A nanobody against the molybdopterin synthase sulfur carrier subunit

The surface this nanobody covered on its target, the bacterial molybdopterin synthase sulfur carrier subunit, was a helical stretch and the loops around it. The helix offered aspartates and small alanines, while the loops added an exposed methionine and several polar side chains. All the structures and outcomes here are model predictions, and none was checked by experiment.

Target sequence: MDINLYATLRPIVGQKTIEVDLQPDANAQDLLDALVAKYPSMQEELLDEQMRLLPHMKMFINGREVVYLEEKFDYILKSTDTIDIFPPVGGG

Starting nanobody: DVQLVESGGGLVQAGGSLGLSCAASGTLSKNYRMGWYRQAPGKQREMVATSLRTGYTIYADSAKGRFTISRDNAKNTVYLQMNSLKPEDTAVYYCNYVDYLSDGGSYDYWGQGTQVTVSS

The predicted pose of the binder on its target:
Amino acid sequence: MDINLYATLRPIVGQKTIEVDLQPDANAQDLLDALVAKYPSMQEELLDEQMRLLPHMKMFINGREVVYLEEKFDYILKSTDTIDIFPPVGGG
Amino acid sequence: DVQLVESGGGLVQAGGSLGLSCAASGTLSKNYRMGWYRQAPGKQREMVATSLRTGYTIYADSAKGRFTISRDNAKNTVYLQMNSLKPEDTAVYYCNYVDYLSDGGSYDYWGQGTQVTVSS
């Protein structure tokens, strides 16, 4: 599963796009868990202490922000999905 | 509600091994993680090992190479194998269960704790 990272997240991993391995039926939260397991230094920038997405971080699945999906973080990922993660705009 | 039953604590000599287990029961969600924390006297509770739903594991630096977390999803049970134990590992070990809410929040449950004492 390929993940597109933006802004301050890119220096942490050294590239625009990263790949994580996910089980079949993995959901949006499982992707966040796998990302931090692969890149532990990203946790402080991306997730709170309970490993949930920080309120100011935006995660998009196929151009729609995850919090606006009916399933929200329970959304089951498809191999063809496009994932984008944005930190806050404007100076943070 | 979630109930956690820990077992396996006790007294062991330095260099020895000890296995902990924690079984979760009750109203379990489909999306949860389990892990182990510990608290030594006069110290803050610290993460020891976490087993993620994806099968990834996260270890504290103090546990790497000596401790192994594993998970039996059919039994909703997490295990901590502790090898090469040191007196510094003496603490109350707590099982932790974290329920992932669909909206991005979480709710966590803690066991009563099990004492691990490592004598020199």

Residues are numbered sequentially along each chain, without an antibody numbering scheme. Every mutation was in the binder, and each variant was built from the best design so far and compared with it.

1. I58Y+L101P+D108N changed CDR2 and CDR3. I58 had rested on the target's M51, the backbone of L101 had hydrogen-bonded to target R52, and D108 had grazed target Q50. Judged against the starting design, the variant's predicted hold was looser. No reliable pose emerged. Proline restricts the backbone and lacks an amide hydrogen, so it may have disturbed CDR3, but it was not tested alone.

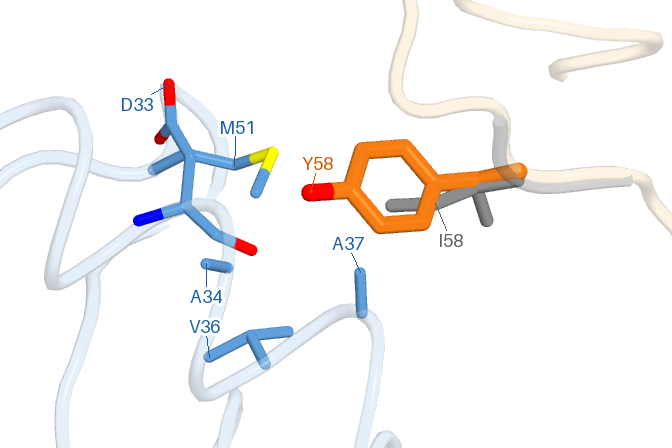
I58Y on the earlier design's pose near target V36, A37 and M51, with the old side chain gray, the new one orange and target residues blue. These views use one predicted model apiece and draw its polar contacts as dashes; a bond that most other predictions lack is treated as absent in the text.

2. R33I+L52R+Y100E replaced three contact residues. Binder R33 had bonded to the backbone of target Q50 and touched M51, while L52 lay against target D33 and M51. Y100 had contacted target Q29, D33 and R52, hydrogen-bonding to D33. The mutations produced looser predicted binding, with no dependable pose. Putting charges where nonpolar surfaces had packed may have hurt, as may losing the arginine's bond.

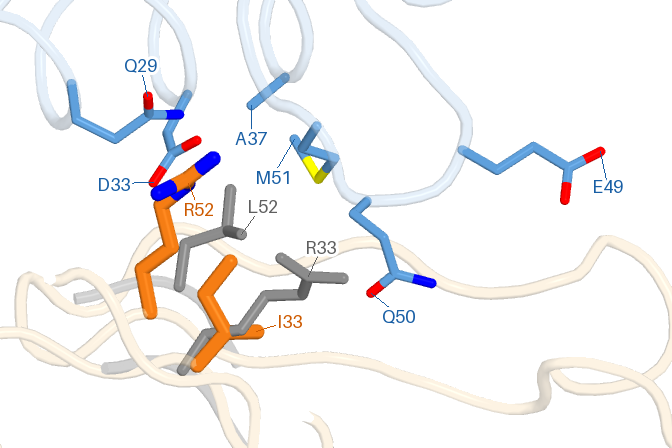
L52R and R33I on the earlier design's pose, near target D33, Q50 and M51.

3. L52F enlarged the CDR2 leucine lying against the target's D33 and M51. It seemed to enhance predicted affinity and was carried forward. The phenylalanine kept the same partners. Its broad ring probably covered them more fully, and methionine tends to pack well against aromatic rings.

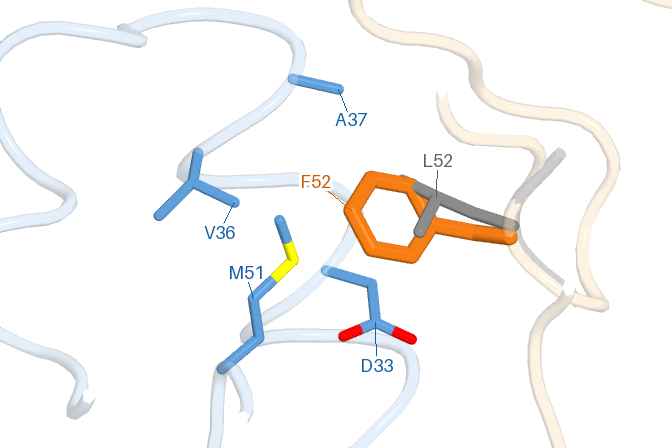
L52F beside target D33, V36, A37 and M51.

4. M34V+F52L+D103S reversed that mutation and added two others. Binder M34 had no consistent target contact, F52 sat on target D33 and M51, and D103 brushed target K72 and F73. The modelled hold was neither firmer nor looser, so the best design so far stood. The nanobody adopted a different pose, with L52 on target A34 and neither V34 nor S103 steadily engaged, making this a poor comparison of leucine with phenylalanine.

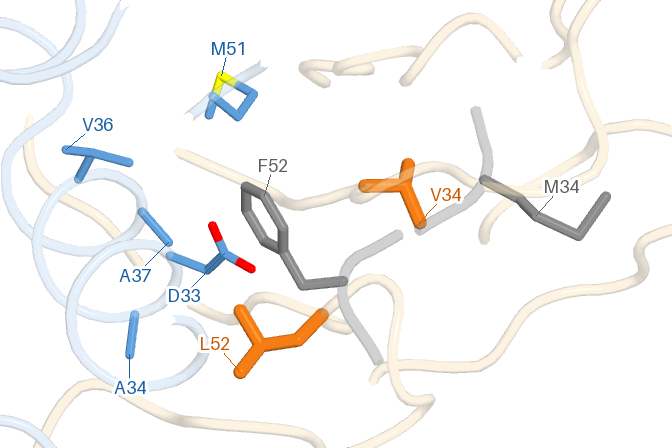
F52L and M34V, with target D33, A34 and M51.

5. D108N removed the charge from a CDR3 residue that now hydrogen-bonded to the target's Q50. It gave about equivalent predicted binding and was not kept. Asparagine bonded to the same glutamine, suggesting that this contact did not need a charge.

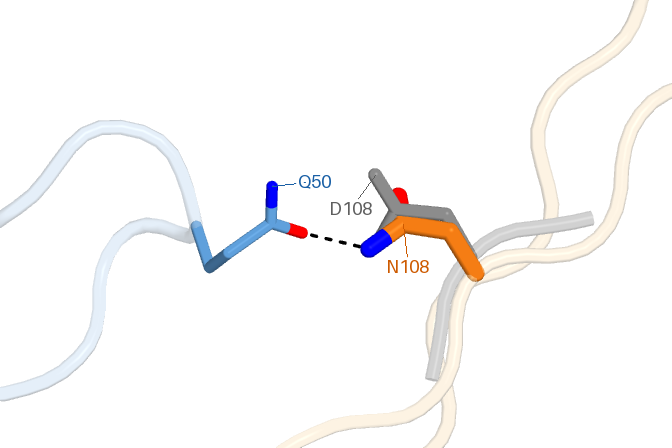
D108N next to target Q50.

6. T54M+Y56D altered CDR2, where T54 had touched the target's D30, and Y56 had covered target A34 and A37 while bonding to the backbone of D21. The pair seemed to enhance computed affinity, and both were carried forward. M54 reached target Q23 and A26 as well as D30, and D56 stayed on the alanines without the D21 bond. Binder Y100 lost its hydrogen bond and packing with target D33. Methionine's longer reach may have helped, though the mutations' separate shares were unknown.

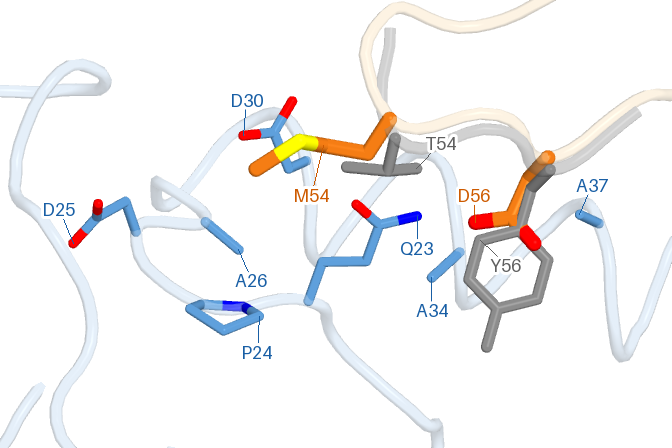
T54M and Y56D among target Q23, A26, D30, A34 and A37.

7. F52Y+S102G+G104A came next. F52 now lay on target D33, V36 and M51. S102 shared a backbone hydrogen bond with target F73 and touched D74, and G104 skimmed target R52 and F73. Against the best design so far, the predicted hold was much looser, and no trustworthy pose was found. The added hydroxyl may have fitted poorly, or moving a glycine within CDR3 may have changed the loop's shape.

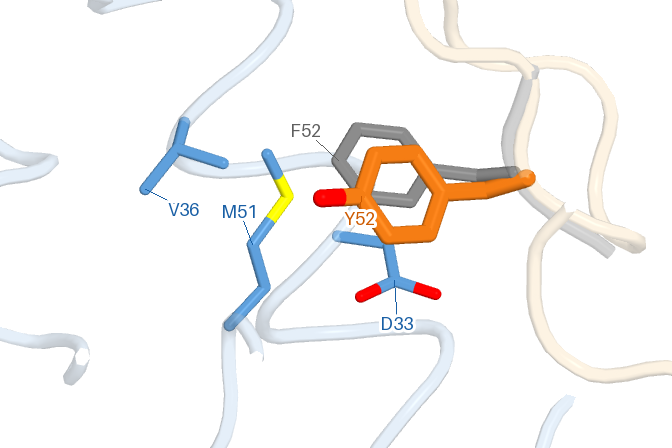
F52Y on the earlier design's pose, with target D33, V36 and M51.

8. F52L+D56Y restored two starting residues, replacing the ring on target D33, V36 and M51 and the aspartate on target A34 and A37. This produced much looser modelled binding. Y56 regained its bond to target D21, but L52 did not reach V36. Binder R33 lost its bond to target Q50, while binder T50 and I58 left target M51 and A37, respectively. Since M54 remained, it evidently could not sustain the earlier gains alone.

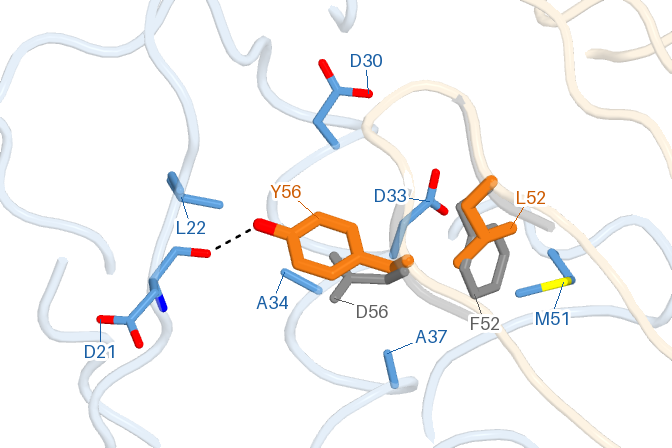
D56Y and F52L, with target D21, D33, A34, A37 and M51.

9. F52V+R53L+V98Y changed the ring on target D33, V36 and M51, the arginine salt-bridged to target D30, and a valine at the fringe of target Q50. The combination seemed to diminish predicted affinity sharply, and the model could not place the binder reliably. Valine has less reach than phenylalanine and leucine cannot form a salt bridge, so either might have contributed.

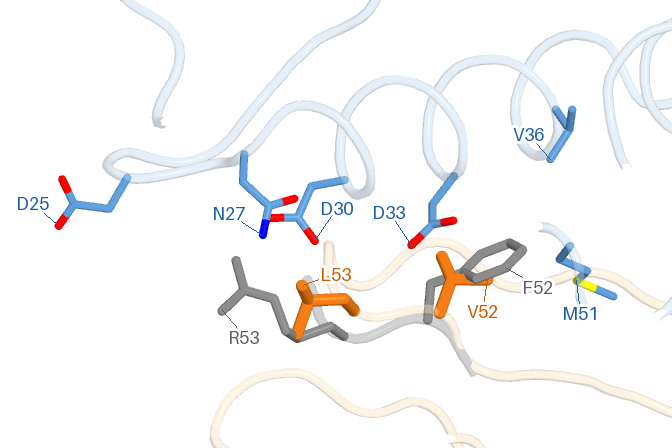
F52V and R53L on the earlier design's pose, near target D30, D33, V36 and M51.

10. F52W+D108Y enlarged both the ring over target D33, V36 and M51 and the residue that touched and hydrogen-bonded to target Q50. The variant's computed hold was far looser, without a convincing pose. Tryptophan may have been too bulky, although the tyrosine could also have been responsible.

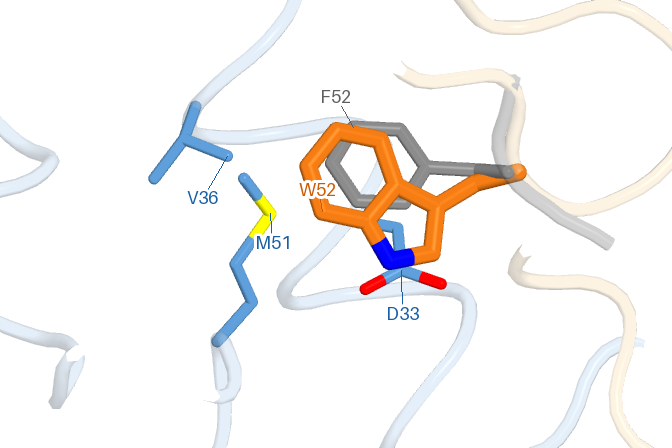
F52W on the earlier design's pose, beside target D33, V36 and M51.

11. R33P+D103Q replaced the CDR1 arginine that touched target Q50 and M51 and bonded to the Q50 backbone, along with an aspartate just reaching target K72 and F73. The pair produced far looser predicted binding and no settled pose. Proline was the likelier cause, since it cannot supply arginine's hydrogen bond and may distort the local backbone.

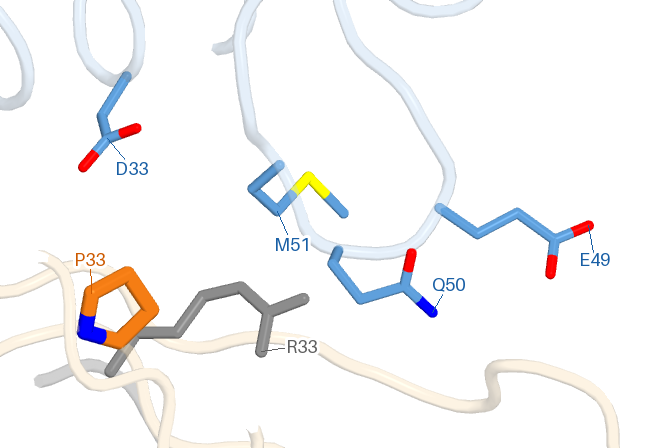
R33P near target E49, Q50 and M51.

12. N31G removed a CDR1 side chain from a position hydrogen-bonded to the target's D74. It seemed to diminish modelled affinity. Glycine made no lasting target contact. With nothing else mutated, the lost bond was a plausible cause, perhaps along with added loop flexibility.

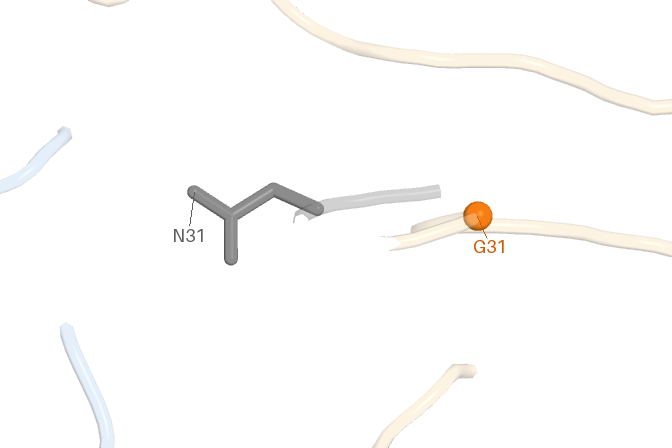
N31G with the old binder laid onto the new pose, and no target residue near enough to draw.

13. Y100D exchanged the CDR3 tyrosine resting on the target's Q29 and R52 for a short acid. Compared with the best design so far, the predicted hold was much looser, and the pose was uncertain. Although aspartate might in principle pair with target R52, it removed a broad packing surface and put negative charge near target D33. The earlier variant containing Y100E fitted the same explanation.

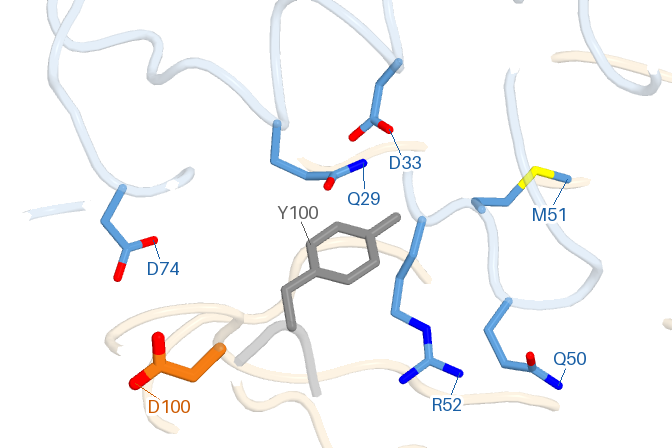
Y100D among target Q29, D33 and R52.

14. I58M+D108Y changed the isoleucine on target A37 and M51 and the aspartate bonded to target Q50. Together they produced much looser computed binding. M58 touched target V36 and M51, and Y108 met Q50 without a hydrogen bond. Binder F52 shifted from target V36 to A37, binder T50 left M51, and Y100 regained its bond to target D33. The missing bond to Q50 or the rearranged packing could have explained the drop.

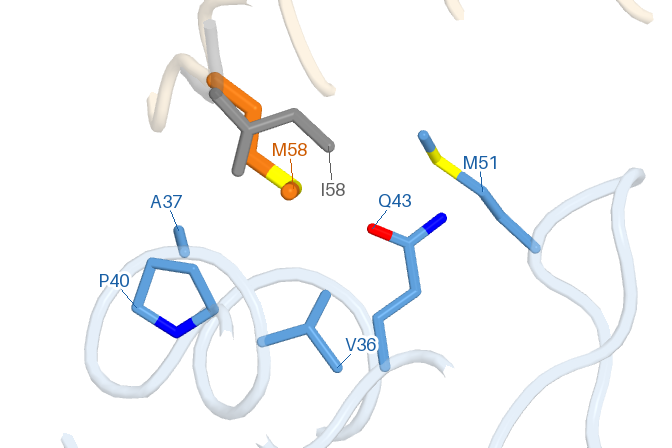
I58M near target V36, A37 and M51.

15. R33G+V98D+G104D removed the arginine engaging target Q50 and M51. It also put acids in place of V98, which grazed target Q50, and G104, which grazed target R52 and F73. These mutations seemed to diminish predicted affinity greatly, leaving no credible pose. Losing the arginine's contacts and adding negative charge against an already acidic surface were both possible causes.

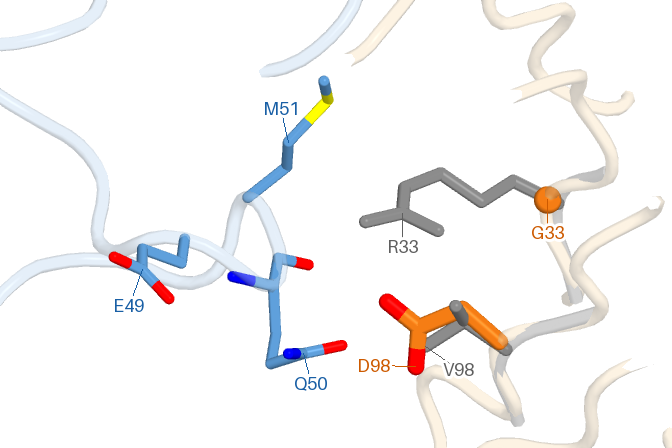
R33G and V98D on the earlier design's pose, near target E49, Q50 and M51.

16. M54T+I58Y+D108N altered the methionine on target Q23, A26 and D30, the isoleucine on target A37 and M51, and the aspartate bonded to target Q50. The modelled hold was looser. T54 retained only D30, Y58 spread across target V36, P40, Q43 and M51, and N108 kept the bond. Binder T50 left target M51, while F52 gained target A37 and Y100 re-engaged target D33. The new contacts apparently did not offset the lost packing, or tyrosine suited position 58 poorly.

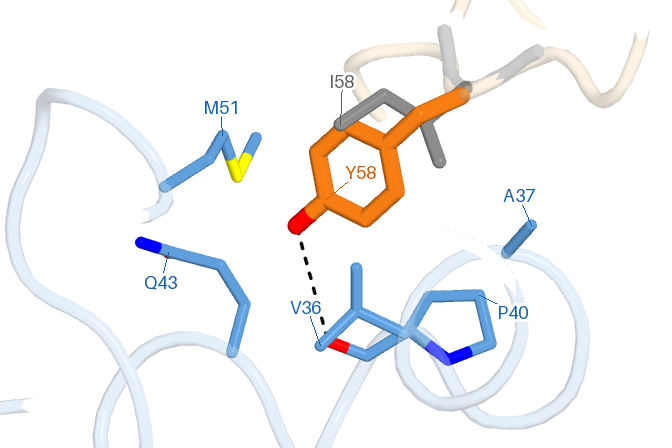
I58Y beside target V36, P40, Q43 and M51.

17. R53P+G104V replaced the arginine paired with the target's D30 and the glycine lightly touching target R52 and F73. They produced far looser predicted binding, and no pose could be trusted. The salt bridge's loss may have mattered, but both mutations also restricted loop backbones.

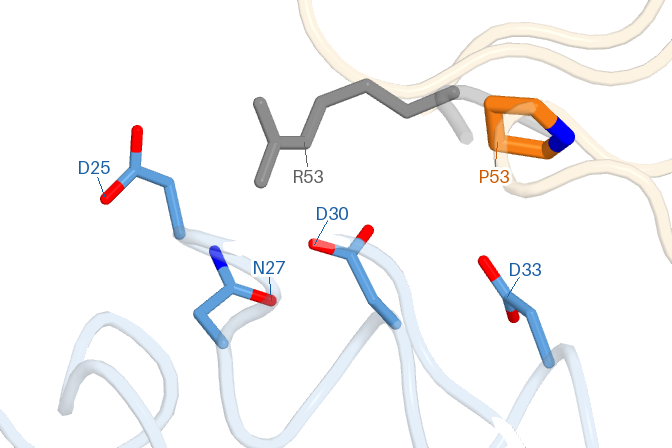
R53P near target N27, D30 and D33.

18. I58L+L101F+D108N changed the isoleucine on target A37 and M51, the leucine whose backbone bonded to target R52, and the aspartate bonded to target Q50. The combination seemed to enhance predicted affinity, and all three were kept. L58 lay on target P40 and M51, F101 and N108 preserved their hydrogen bonds, and binder Y100 gained one to the backbone of target Q50. D108N alone had been neutral earlier, which pointed toward the other two without separating them. The contacts showed no clear role for the new ring.

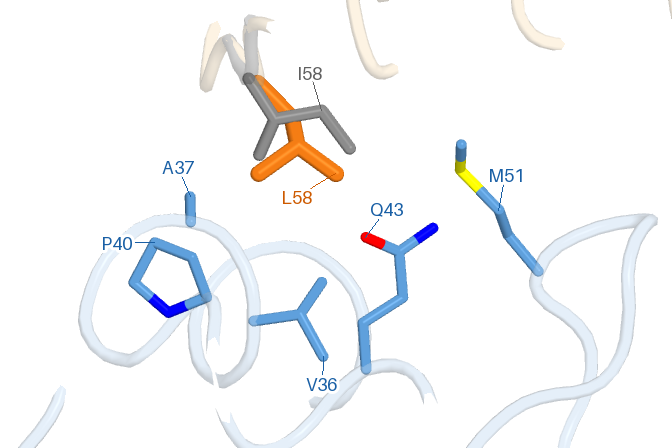
I58L beside target A37, P40 and M51.

19. R33P+M54Q+S102V changed one residue in each CDR. R33 had bonded to the backbone of target Q50 and touched M51. M54 had lain on target A26 and D30, with its backbone bonded to Q23, and S102 had bonded to the backbone of target F73 and touched D74. Against the best design so far, the computed hold was much looser, with no reliable pose. This echoed the earlier variant containing R33P, though the other mutations may have contributed.

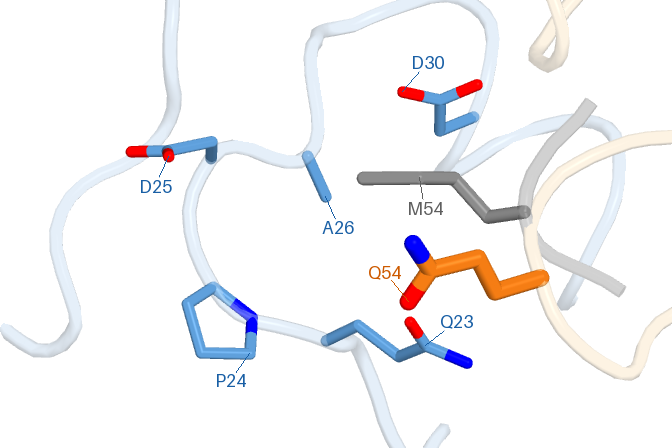
M54Q on the earlier design's pose, near target Q23, A26 and D30.

The best design overall was variant 18, carrying L52F+T54M+Y56D+I58L+L101F+D108N. It was predicted to bind far better than the starting nanobody, with moderate confidence in the modelled interface.

Final nanobody: DVQLVESGGGLVQAGGSLGLSCAASGTLSKNYRMGWYRQAPGKQREMVATSFRMGDTLYADSAKGRFTISRDNAKNTVYLQMNSLKPEDTAVYYCNYVDYFSDGGSYNYWGQGTQVTVSS

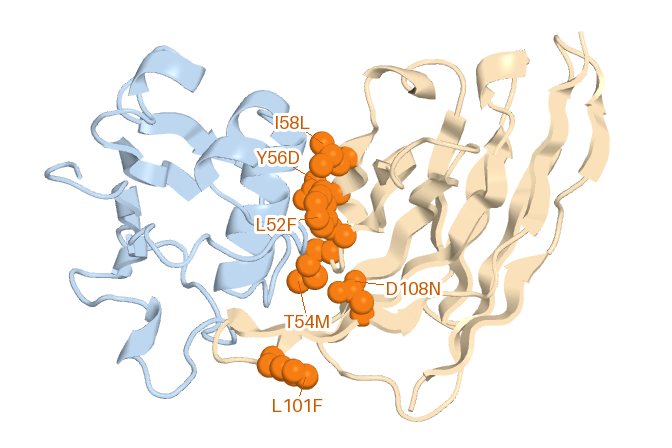
The final complex, with the target pale blue, the binder pale orange and side chains that differ from the start as orange spheres.

The predictions favored nonpolar packing around the target's M51, with phenylalanine at binder position 52 and leucine at 58. Methionine at 54 and aspartate at 56, introduced together, suited the patch formed by target Q23, A26, D30, A34 and A37. Tyrosine at binder position 100 supplied a broad surface against target Q29 and R52.

Around that packing, the models favored keeping polar partners: binder N31 for target N27 and D74, R33 for the Q50 backbone, R53 for D30, and asparagine or aspartate at 108 for Q50. CDR3 backbone bonds from F101, S102 and G105 held target R52 and F73.

The clearest things to avoid were an acid at binder position 100 and glycine at 31, each tested alone. The predictions also disfavored loop prolines, replacing R33, R53 or G104, tyrosine at 58 or 108, and rings larger than phenylalanine at 52, though those cautions came only from variants with several mutations.